# Reading side-chain swaps in a minibinder for a DUF2190 protein

A tryptophan on a loop is the most distinctive residue of this site on the target, a DUF2190 family protein. The binder is a helical minibinder of 70 residues.

Target sequence: MNNFVHEGHFLEVTAPYDVTSGDGLLRGALFGIATSWARQGETVSISTAGVFDLKRETDEHWEVGEPIYWDDAGKRFTREAKGAVMVGVAVSHTRGQDHPWVRGKLIGHAALQESRNDPT

Starting binder: SEEEFINEIEKELKKLLIEKGLEKDWKFYERAKEKKGKSPYFLLDFAKYALKKYPKVKKLYEKVKEYIEQ

Folding the sequences together gives this model.
Amino acid sequence: MNNFVHEGHFLEVTAPYDVTSGDGLLRGALFGIATSWARQGETVSISTAGVFDLKRETDEHWEVGEPIYWDDAGKRFTREAKGAVMVGVAVSHTRGQDHPWVRGKLIGHAALQESRNDPT
Amino acid sequence: SEEEFINEIEKELKKLLIEKGLEKDWKFYERAKEKKGKSPYFLLDFAKYALKKYPKVKKLYEKVKEYIEQ
């Protein structure tokens, strides 16, 4: 197979905004976790695959299997689908106010989806 | 104290970055710190970034790494 390049778990991108290590980075349909600091316009490696502890507001809770969204305007992970893009899936329950993380598996991209509030 | 350690390293790191003309990177650290809070891990990650741009940061990077690994 002559068209294989690499696994694609780590990608080098031009930072579209300032990031620190562990920040979410959205560029078009690409989403990953920055592996280092970068100022806007600098090259940074993002991890597009794997399981991460992602910062959450302590009043937002997930159960295993629930989608994790990225709110690019606020630069945060959220339960709220409106104005955000799906980037991962929770792989454990959240644990109260003293654990400000949700453990999530990245889906490898940003998925355009209907809002969680989509009428059906 | 941890806060005193961080403040001491920050002072020395700022001095080195200004010496190299990397004031933009210091201001980046300050803005990120306002959002993320102050910690030895946060400082270590920034020191690693600064080290890529200025090898004289190596001693400060190693001091922070050693502090964390005690």
């Amino acid at each position: 197979m002559n068209n294989f390049v690499h696994e694609g778990h780590f990608l080098e991108v031009t930072a579209p905004y300032d990031v620190t290590s562990g920040d979410g980075l959205l560029r078009g349909a690409l989403f990953g976790i920055a592996t280092s600091w970068a100022r806007q316009g600098e090259t940074v490696s993002i991890s597009t695959a794997g399981v991460f502890d992602l910062k959450r507001e302590t009043d937002e809770h997930w159960e295993v299997g629930e989608p994790i969204y990225w709110d690019d305007a606020g630069k945060r992970f959220t339960r709220e689908a409106k104005g955000a893009v799906m980037v991962g899936v929770a792989v454990s329950h959240t644990r109260g106010q003293d654990h400000p993380w949700v453990r999530g598996k990245l889906i490898g991209h940003a998925a355009l989806q209907e809002s969680r509030n989509d009428p059906t | 104290s941890e806060e005193e350690f961080i403040n001491e390293i920050e002072k020395e790191l700022k001095k080195l970055l200004i010496e190299k003309g990397l004031e933009k990177d210091w201001k980046f650290y300050e803005r990120a710190k306002e959002k993320k809070g102050k910690s030895p891990y946060f400082l270590l990650d920034f020191a690693k970034y600064a080290l890529k741009k200025y090898p004289k940061v190596k001693k400060l990077y190693e001091k922070v790494k050693e502090y964390i690994e005690q």

All structures and outcomes here come from computer prediction, with nothing measured at the bench.

The tryptophan is target W37. The site also includes loop residues D18, V19, T20, S21, S36, A38 and R39, and strand residues D23 and E42. Each mutant is made from the running best, initially the starting binder, and compared with it.

## Mutant 1: D45W

Q: Binder D45, on helix 3, rests against target W37. In what direction, if any, would D45W move predicted binding?

A: Sharply downward. The new tryptophan touches target S21 instead of W37, which suggests that it is too bulky for the space the aspartate occupies.

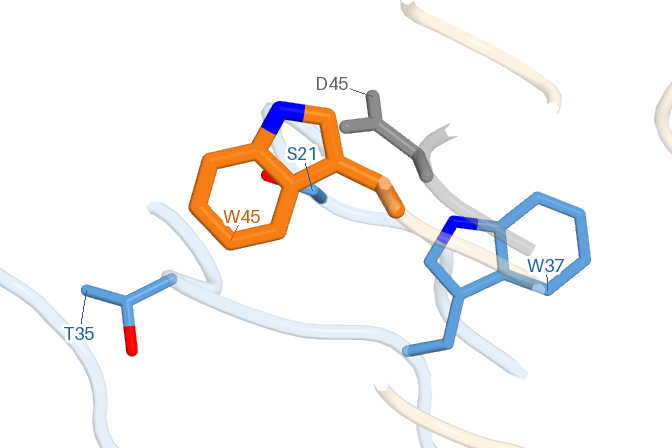
D45W near target S21, T35 and W37, with the old side chain in gray, the new one in orange and target residues in blue. These views use one predicted model apiece and draw its polar contacts as dashes; only those that persist from model to model count as bonds in the text.

## Mutant 2: Y29M

Q: Binder Y29, on helix 2, also lies against target W37. Does Y29M gain or lose predicted affinity compared with the running best?

A: Neither; predicted affinity is about the same, and Y29 stays. Methionine still meets W37, and binder K36 gains a hydrogen bond to the backbone of target S21. An aromatic ring appears dispensable here.

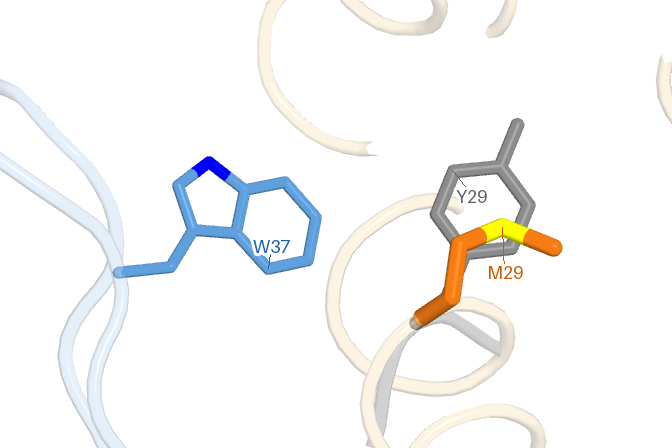
Y29M beside target W37.

## Mutant 3: F46I+Y49E

Q: On helix 3, binder F46 and Y49 both touch target W37, and Y49 hydrogen-bonds to target E42. Can you tell whether F46I+Y49E improves or worsens modelled binding?

A: It worsens it greatly, and the binder cannot be placed reliably on the target. Losing both rings may uncover W37, and the new glutamate may repel E42, but these effects cannot be separated.

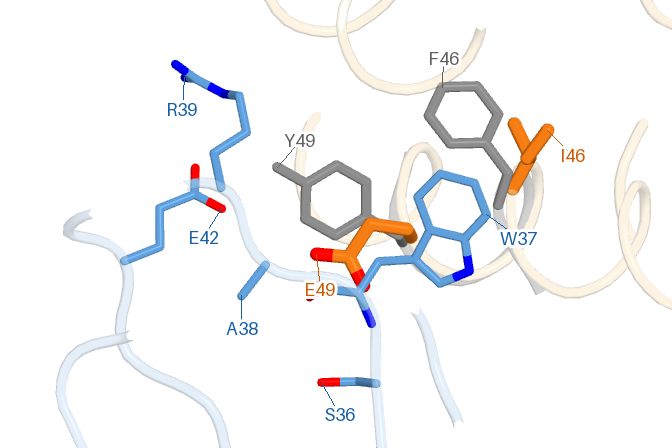
F46I+Y49E laid onto the earlier design's pose, with target S36, W37, A38, R39 and E42.

## Mutant 4: F42L

Q: Binder F42, on helix 3, sits against target W37. Which way, if any, would F42L shift computed binding?

A: Upward, and this mutant becomes the running best. Leucine keeps the W37 contact, while binder D25 now presses against target R39 and binder F28 reaches target V19. The smaller hydrophobic side chain may let the neighboring helix settle closer.

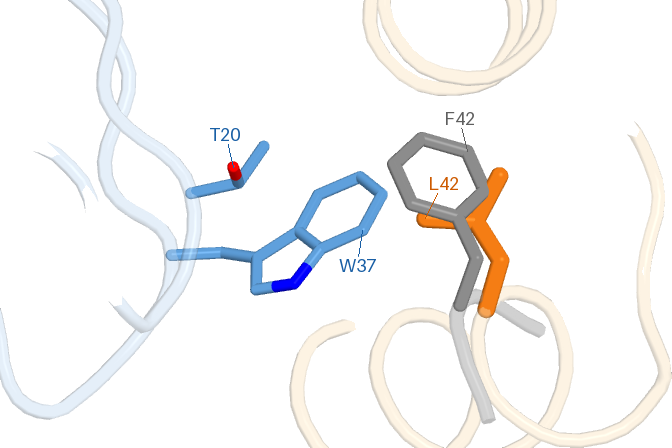
F42L with target T20 and W37.

## Mutant 5: K53L

Q: Binder K53, on helix 3, forms a salt bridge with target E42 but lies near the positive charge of target R39. Is K53L expected to gain or lose affinity?

A: It loses a great deal of predicted affinity. Leucine makes no lasting target contact, and the packing gained with F42L disappears. The salt bridge probably outweighs any repulsion from R39.

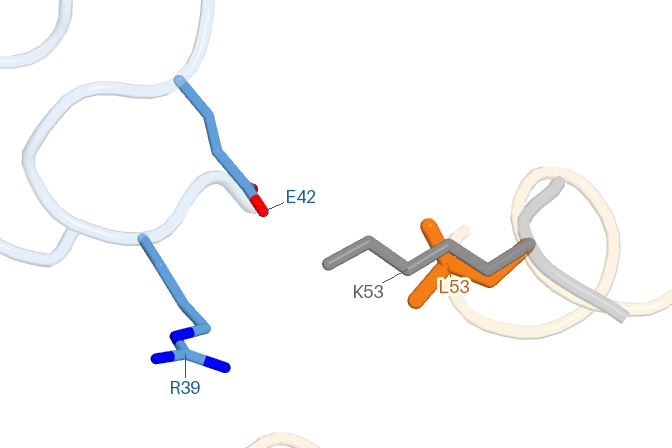
K53L with target R39 and E42.

## Mutant 6: F28I

Q: Binder F28, on helix 2, nestles among target D18, V19, T20, W37, A38 and R39. Does F28I improve or worsen predicted binding?

A: It worsens it markedly. Isoleucine retains D18, W37 and R39 but loses V19, T20 and A38. A short, branched side chain seems unable to span these loops as the flat ring does.

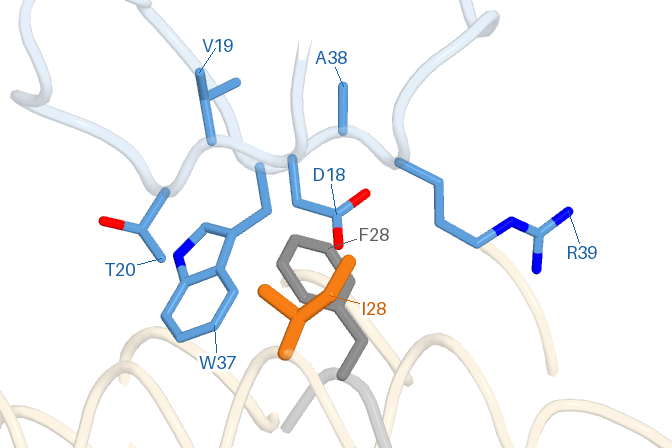
F28I among target D18, V19, T20, W37, A38 and R39.

## Mutant 7: Y29H+R31L

Q: On helix 2, binder Y29 contacts target W37, and binder R31 forms a salt bridge with target D18. In what direction, if any, would Y29H+R31L move modelled binding?

A: Far downward. Histidine only grazes W37, leucine has no consistent target partner, and binder D25 stops packing against target R39. Either the weaker packing or the missing salt bridge could be responsible.

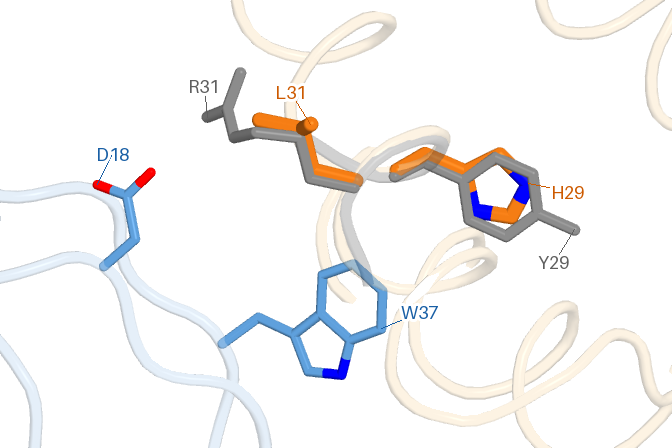
Y29H+R31L with target D18 and W37.

## Mutant 8: D45I

Q: Binder D45 borders target W37. Does D45I gain or lose computed affinity relative to the running best?

A: It loses heavily, and the prediction settles on no dependable bound arrangement. Isoleucine branches close to the backbone and lacks a polar tip, either of which might fit poorly here, but there are no contacts to confirm this.

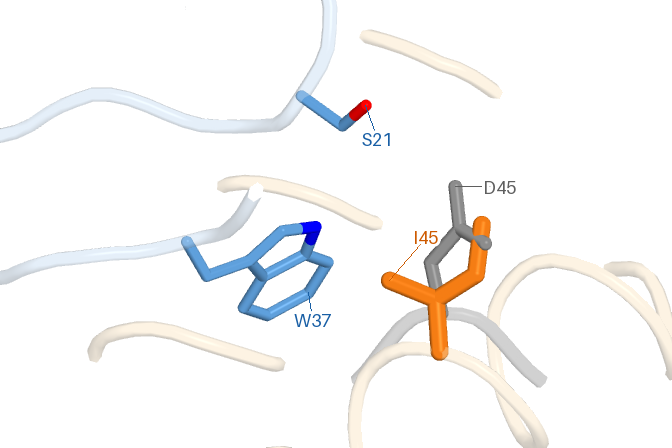
D45I with target S21 and W37.

## Mutant 9: F28Q+Y29L

Q: Binder F28 spans the target loops carrying D18 and W37, and binder Y29 adjoins W37. Can you tell whether F28Q+Y29L improves or worsens predicted binding?

A: It worsens it severely, leaving the binder's position uncertain. Given F28I, loss of the ring at position 28 is a plausible cause, although Y29L may contribute.

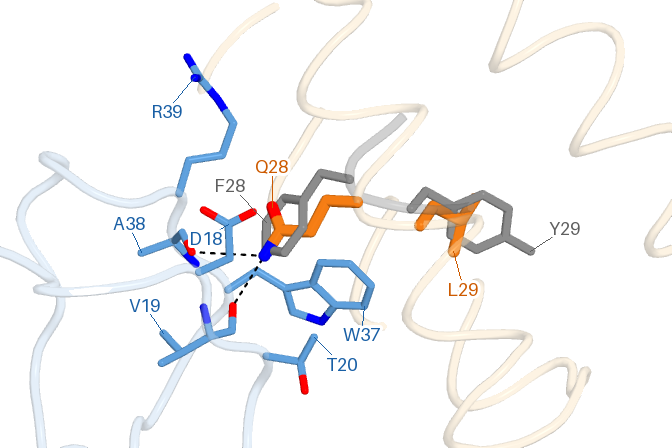
F28Q+Y29L with target D18, V19, T20, W37, A38 and R39.

## Mutant 10: F28M+Y29I

Q: Binder F28 and Y29 share target W37, with F28 also reaching the surrounding loop residues. Which way, if any, would F28M+Y29I move computed binding?

A: Downward. Methionine touches target D18, W37 and R39 but misses V19, T20 and A38. Isoleucine stays against W37, and binder D45 gains a hydrogen bond to it. The loss is milder than with F28I, perhaps because methionine is more flexible, though the paired swap leaves that open.

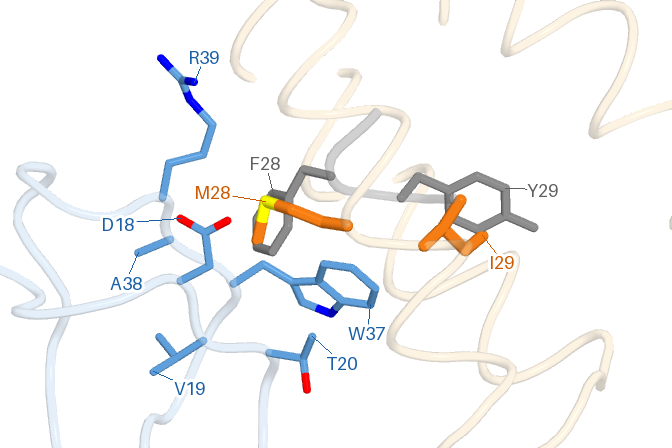
F28M+Y29I with target D18, V19, T20, W37, A38 and R39.

## Mutant 11: Y29R+R31E

Q: Binder Y29 leans on target W37, and binder R31 pairs with target D18. Does Y29R+R31E gain or lose predicted affinity?

A: It loses by a wide margin. The new arginine hardly reaches W37, the glutamate puts negative charge beside D18, and binder D25 loses its packing against target R39. Turning attraction into repulsion probably hurts, but neither swap is tested alone.

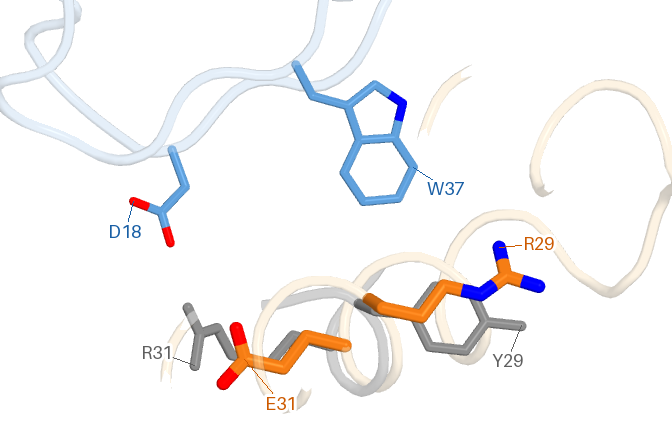
Y29R+R31E with target D18 and W37.

## Mutant 12: K27E+E66D

Q: Binder K27, on helix 2, and E66, on helix 4, have no regular contact with the target. Does K27E+E66D improve or worsen modelled binding?

A: Neither; it looks neutral, and the swaps are not kept. The new side chains also stay clear of the target, which likely explains why even a charge reversal is tolerated.

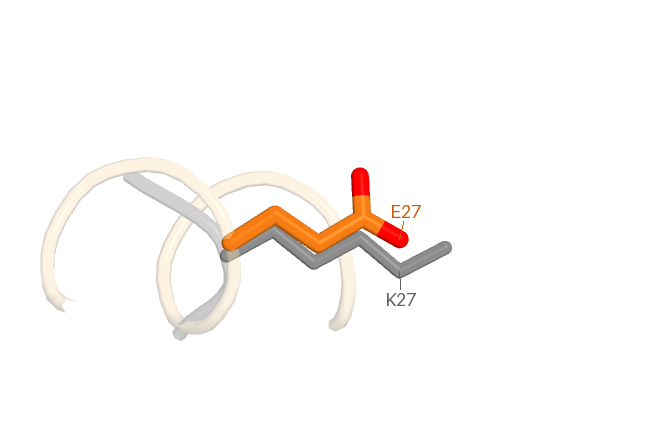
K27E, with no target residue near enough to be drawn.

## Mutant 13: K35R+Y54E

Q: Neither binder K35, on helix 2, nor binder Y54, in a loop, holds a target contact. In what direction, if any, would K35R+Y54E move predicted binding?

A: Upward, and both swaps join F42L in the running best. R35 hydrogen-bonds to target T20 and takes over the salt bridge to target D23 from binder K36, while E54 remains off the interface. Arginine's broad, charged tip offers a plausible explanation, but an indirect effect of E54 is also possible.

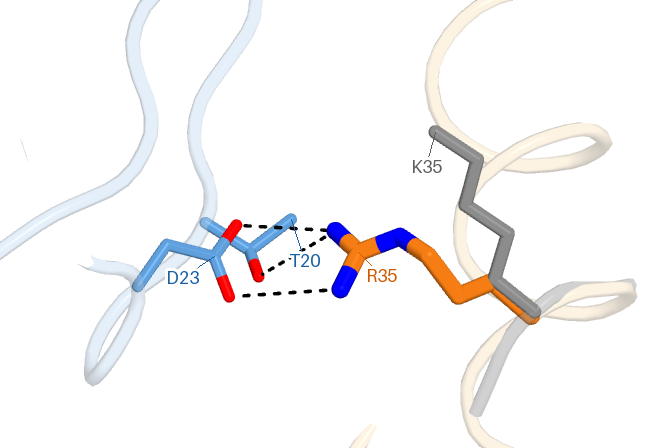
K35R with target T20 and D23.

## Mutant 14: R31F

Q: Binder R31 makes a salt bridge with target D18. Is R31F expected to gain or lose affinity compared with the running best?

A: Predicted affinity falls steeply. Phenylalanine finds no stable target contact, although binder K36 regains its bridge to target D23. This single swap points to the charge pair with D18 as important, consistent with both earlier mutants that remove R31.

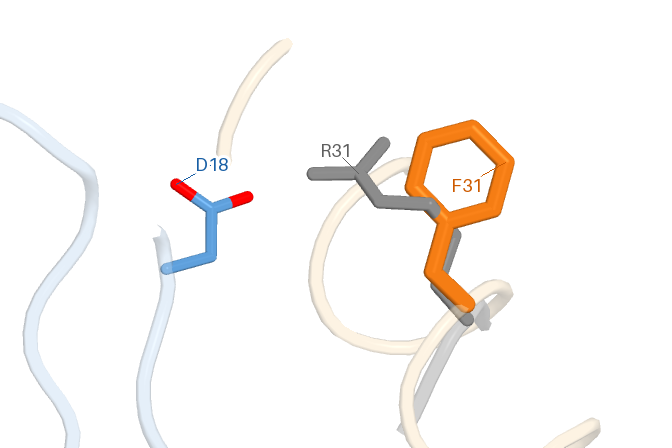
R31F beside target D18.

## Mutant 15: K36Y+F46W

Q: Binder K36, on helix 2, hydrogen-bonds to target T20 and the backbone of S21, while binder F46 touches target W37. Can you tell whether K36Y+F46W improves or worsens computed binding?

A: It worsens it greatly. Y36 lies against target T20 and D23 and hydrogen-bonds to D23, while binder R35 loses its bonds to both. W46 still meets W37, but binder Y49 loses packing against target E42. One or both larger rings may be displacing useful neighbors.

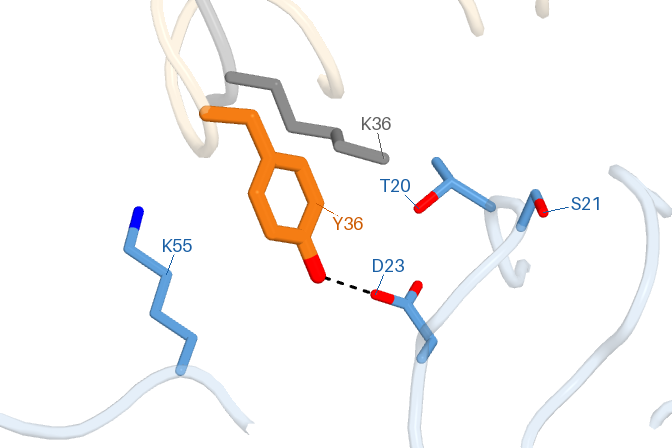
K36Y with target T20, S21, D23 and K55.

## Mutant 16: R35K+D45E

Q: Binder R35 bonds to target T20 and D23, and binder D45 abuts target W37. Which way, if any, would R35K+D45E shift modelled binding?

A: Neither way; it roughly stays put, so the running best keeps R35 and D45. K35 lets go of the target, binder K36 recovers the D23 salt bridge, and E45 both touches and hydrogen-bonds to W37. These gains may offset the loss of arginine, or R35 may matter less than its contacts suggest.

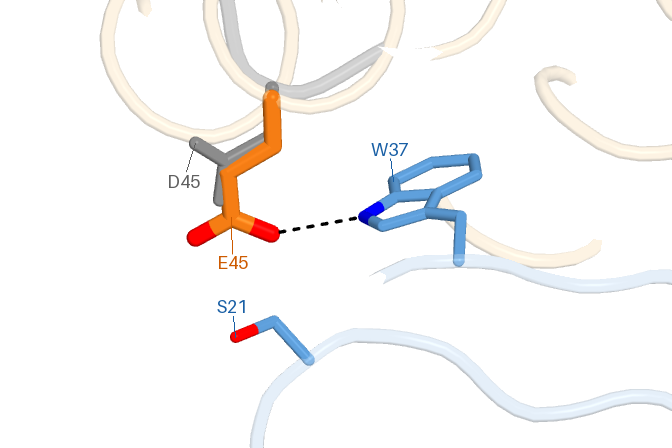
D45E with target S21 and W37.

## Mutant 17: D45V

Q: Binder D45 lies alongside target W37. Does D45V gain or lose predicted affinity?

A: It loses a great deal. Valine still touches W37, so the contacts do not explain the result. The pattern across tryptophan, isoleucine, valine and glutamate suggests that this position prefers an acidic group, perhaps to accommodate the ring NH of W37.

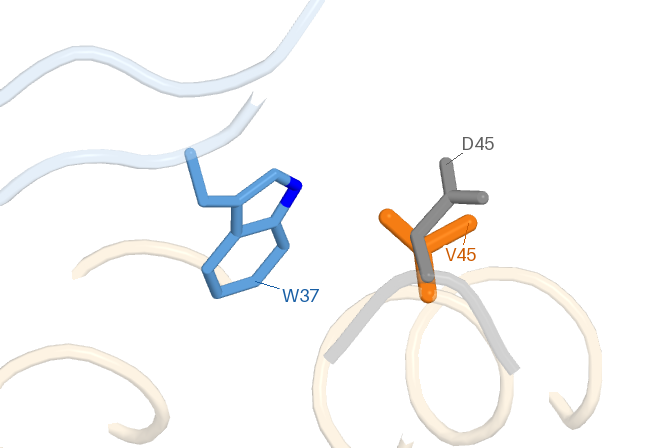
D45V beside target W37.

## What the target wants from a binder

The best design overall is mutant 13, carrying F42L+K35R+Y54E. Its predicted binding is far better than the starting binder's, and its interface is modelled with confidence.

Final binder: SEEEFINEIEKELKKLLIEKGLEKDWKFYERAKERKGKSPYLLLDFAKYALKKEPKVKKLYEKVKEYIEQ

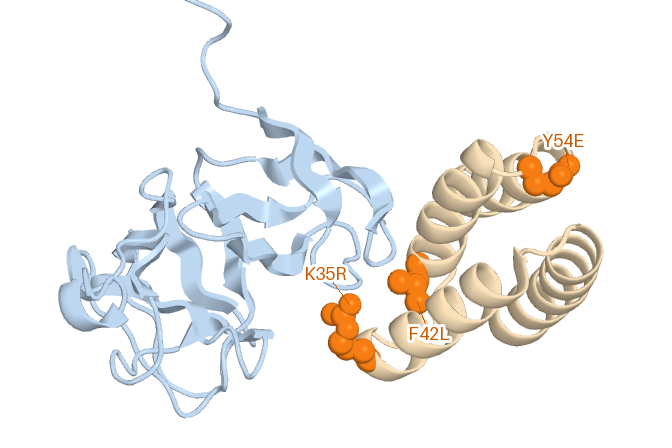
The final complex, with the target in pale blue, the binder in pale orange and side chains that differ from the start as orange spheres.

The predictions favor a largely hydrophobic pocket around target W37, built from binder positions 28, 29, 32, 42, 45, 46 and 49. Phenylalanine does best among the residues tried at 28, leucine beats phenylalanine at 42, and either tyrosine or methionine serves at 29. Position 45 appears to need an acidic side chain. F46 and Y49 seem worth retaining, though they are changed only in paired swaps.

Around that pocket, the predictions favor complementary charges: binder R31 for target D18, binder K53 for target E42, and binder R35 or K36 for target D23, with hydrogen bonds to nearby T20. Binder D25 also pairs with target R39, but no swap tests it.

They disfavor removing the ring at 28, placing hydrophobic residues at 31, 45 or 53, and enlarging 36 and 46 together. Acidic side chains at 31 or 49, facing target D18 or E42, also look unfavorable, although that evidence comes only from paired swaps.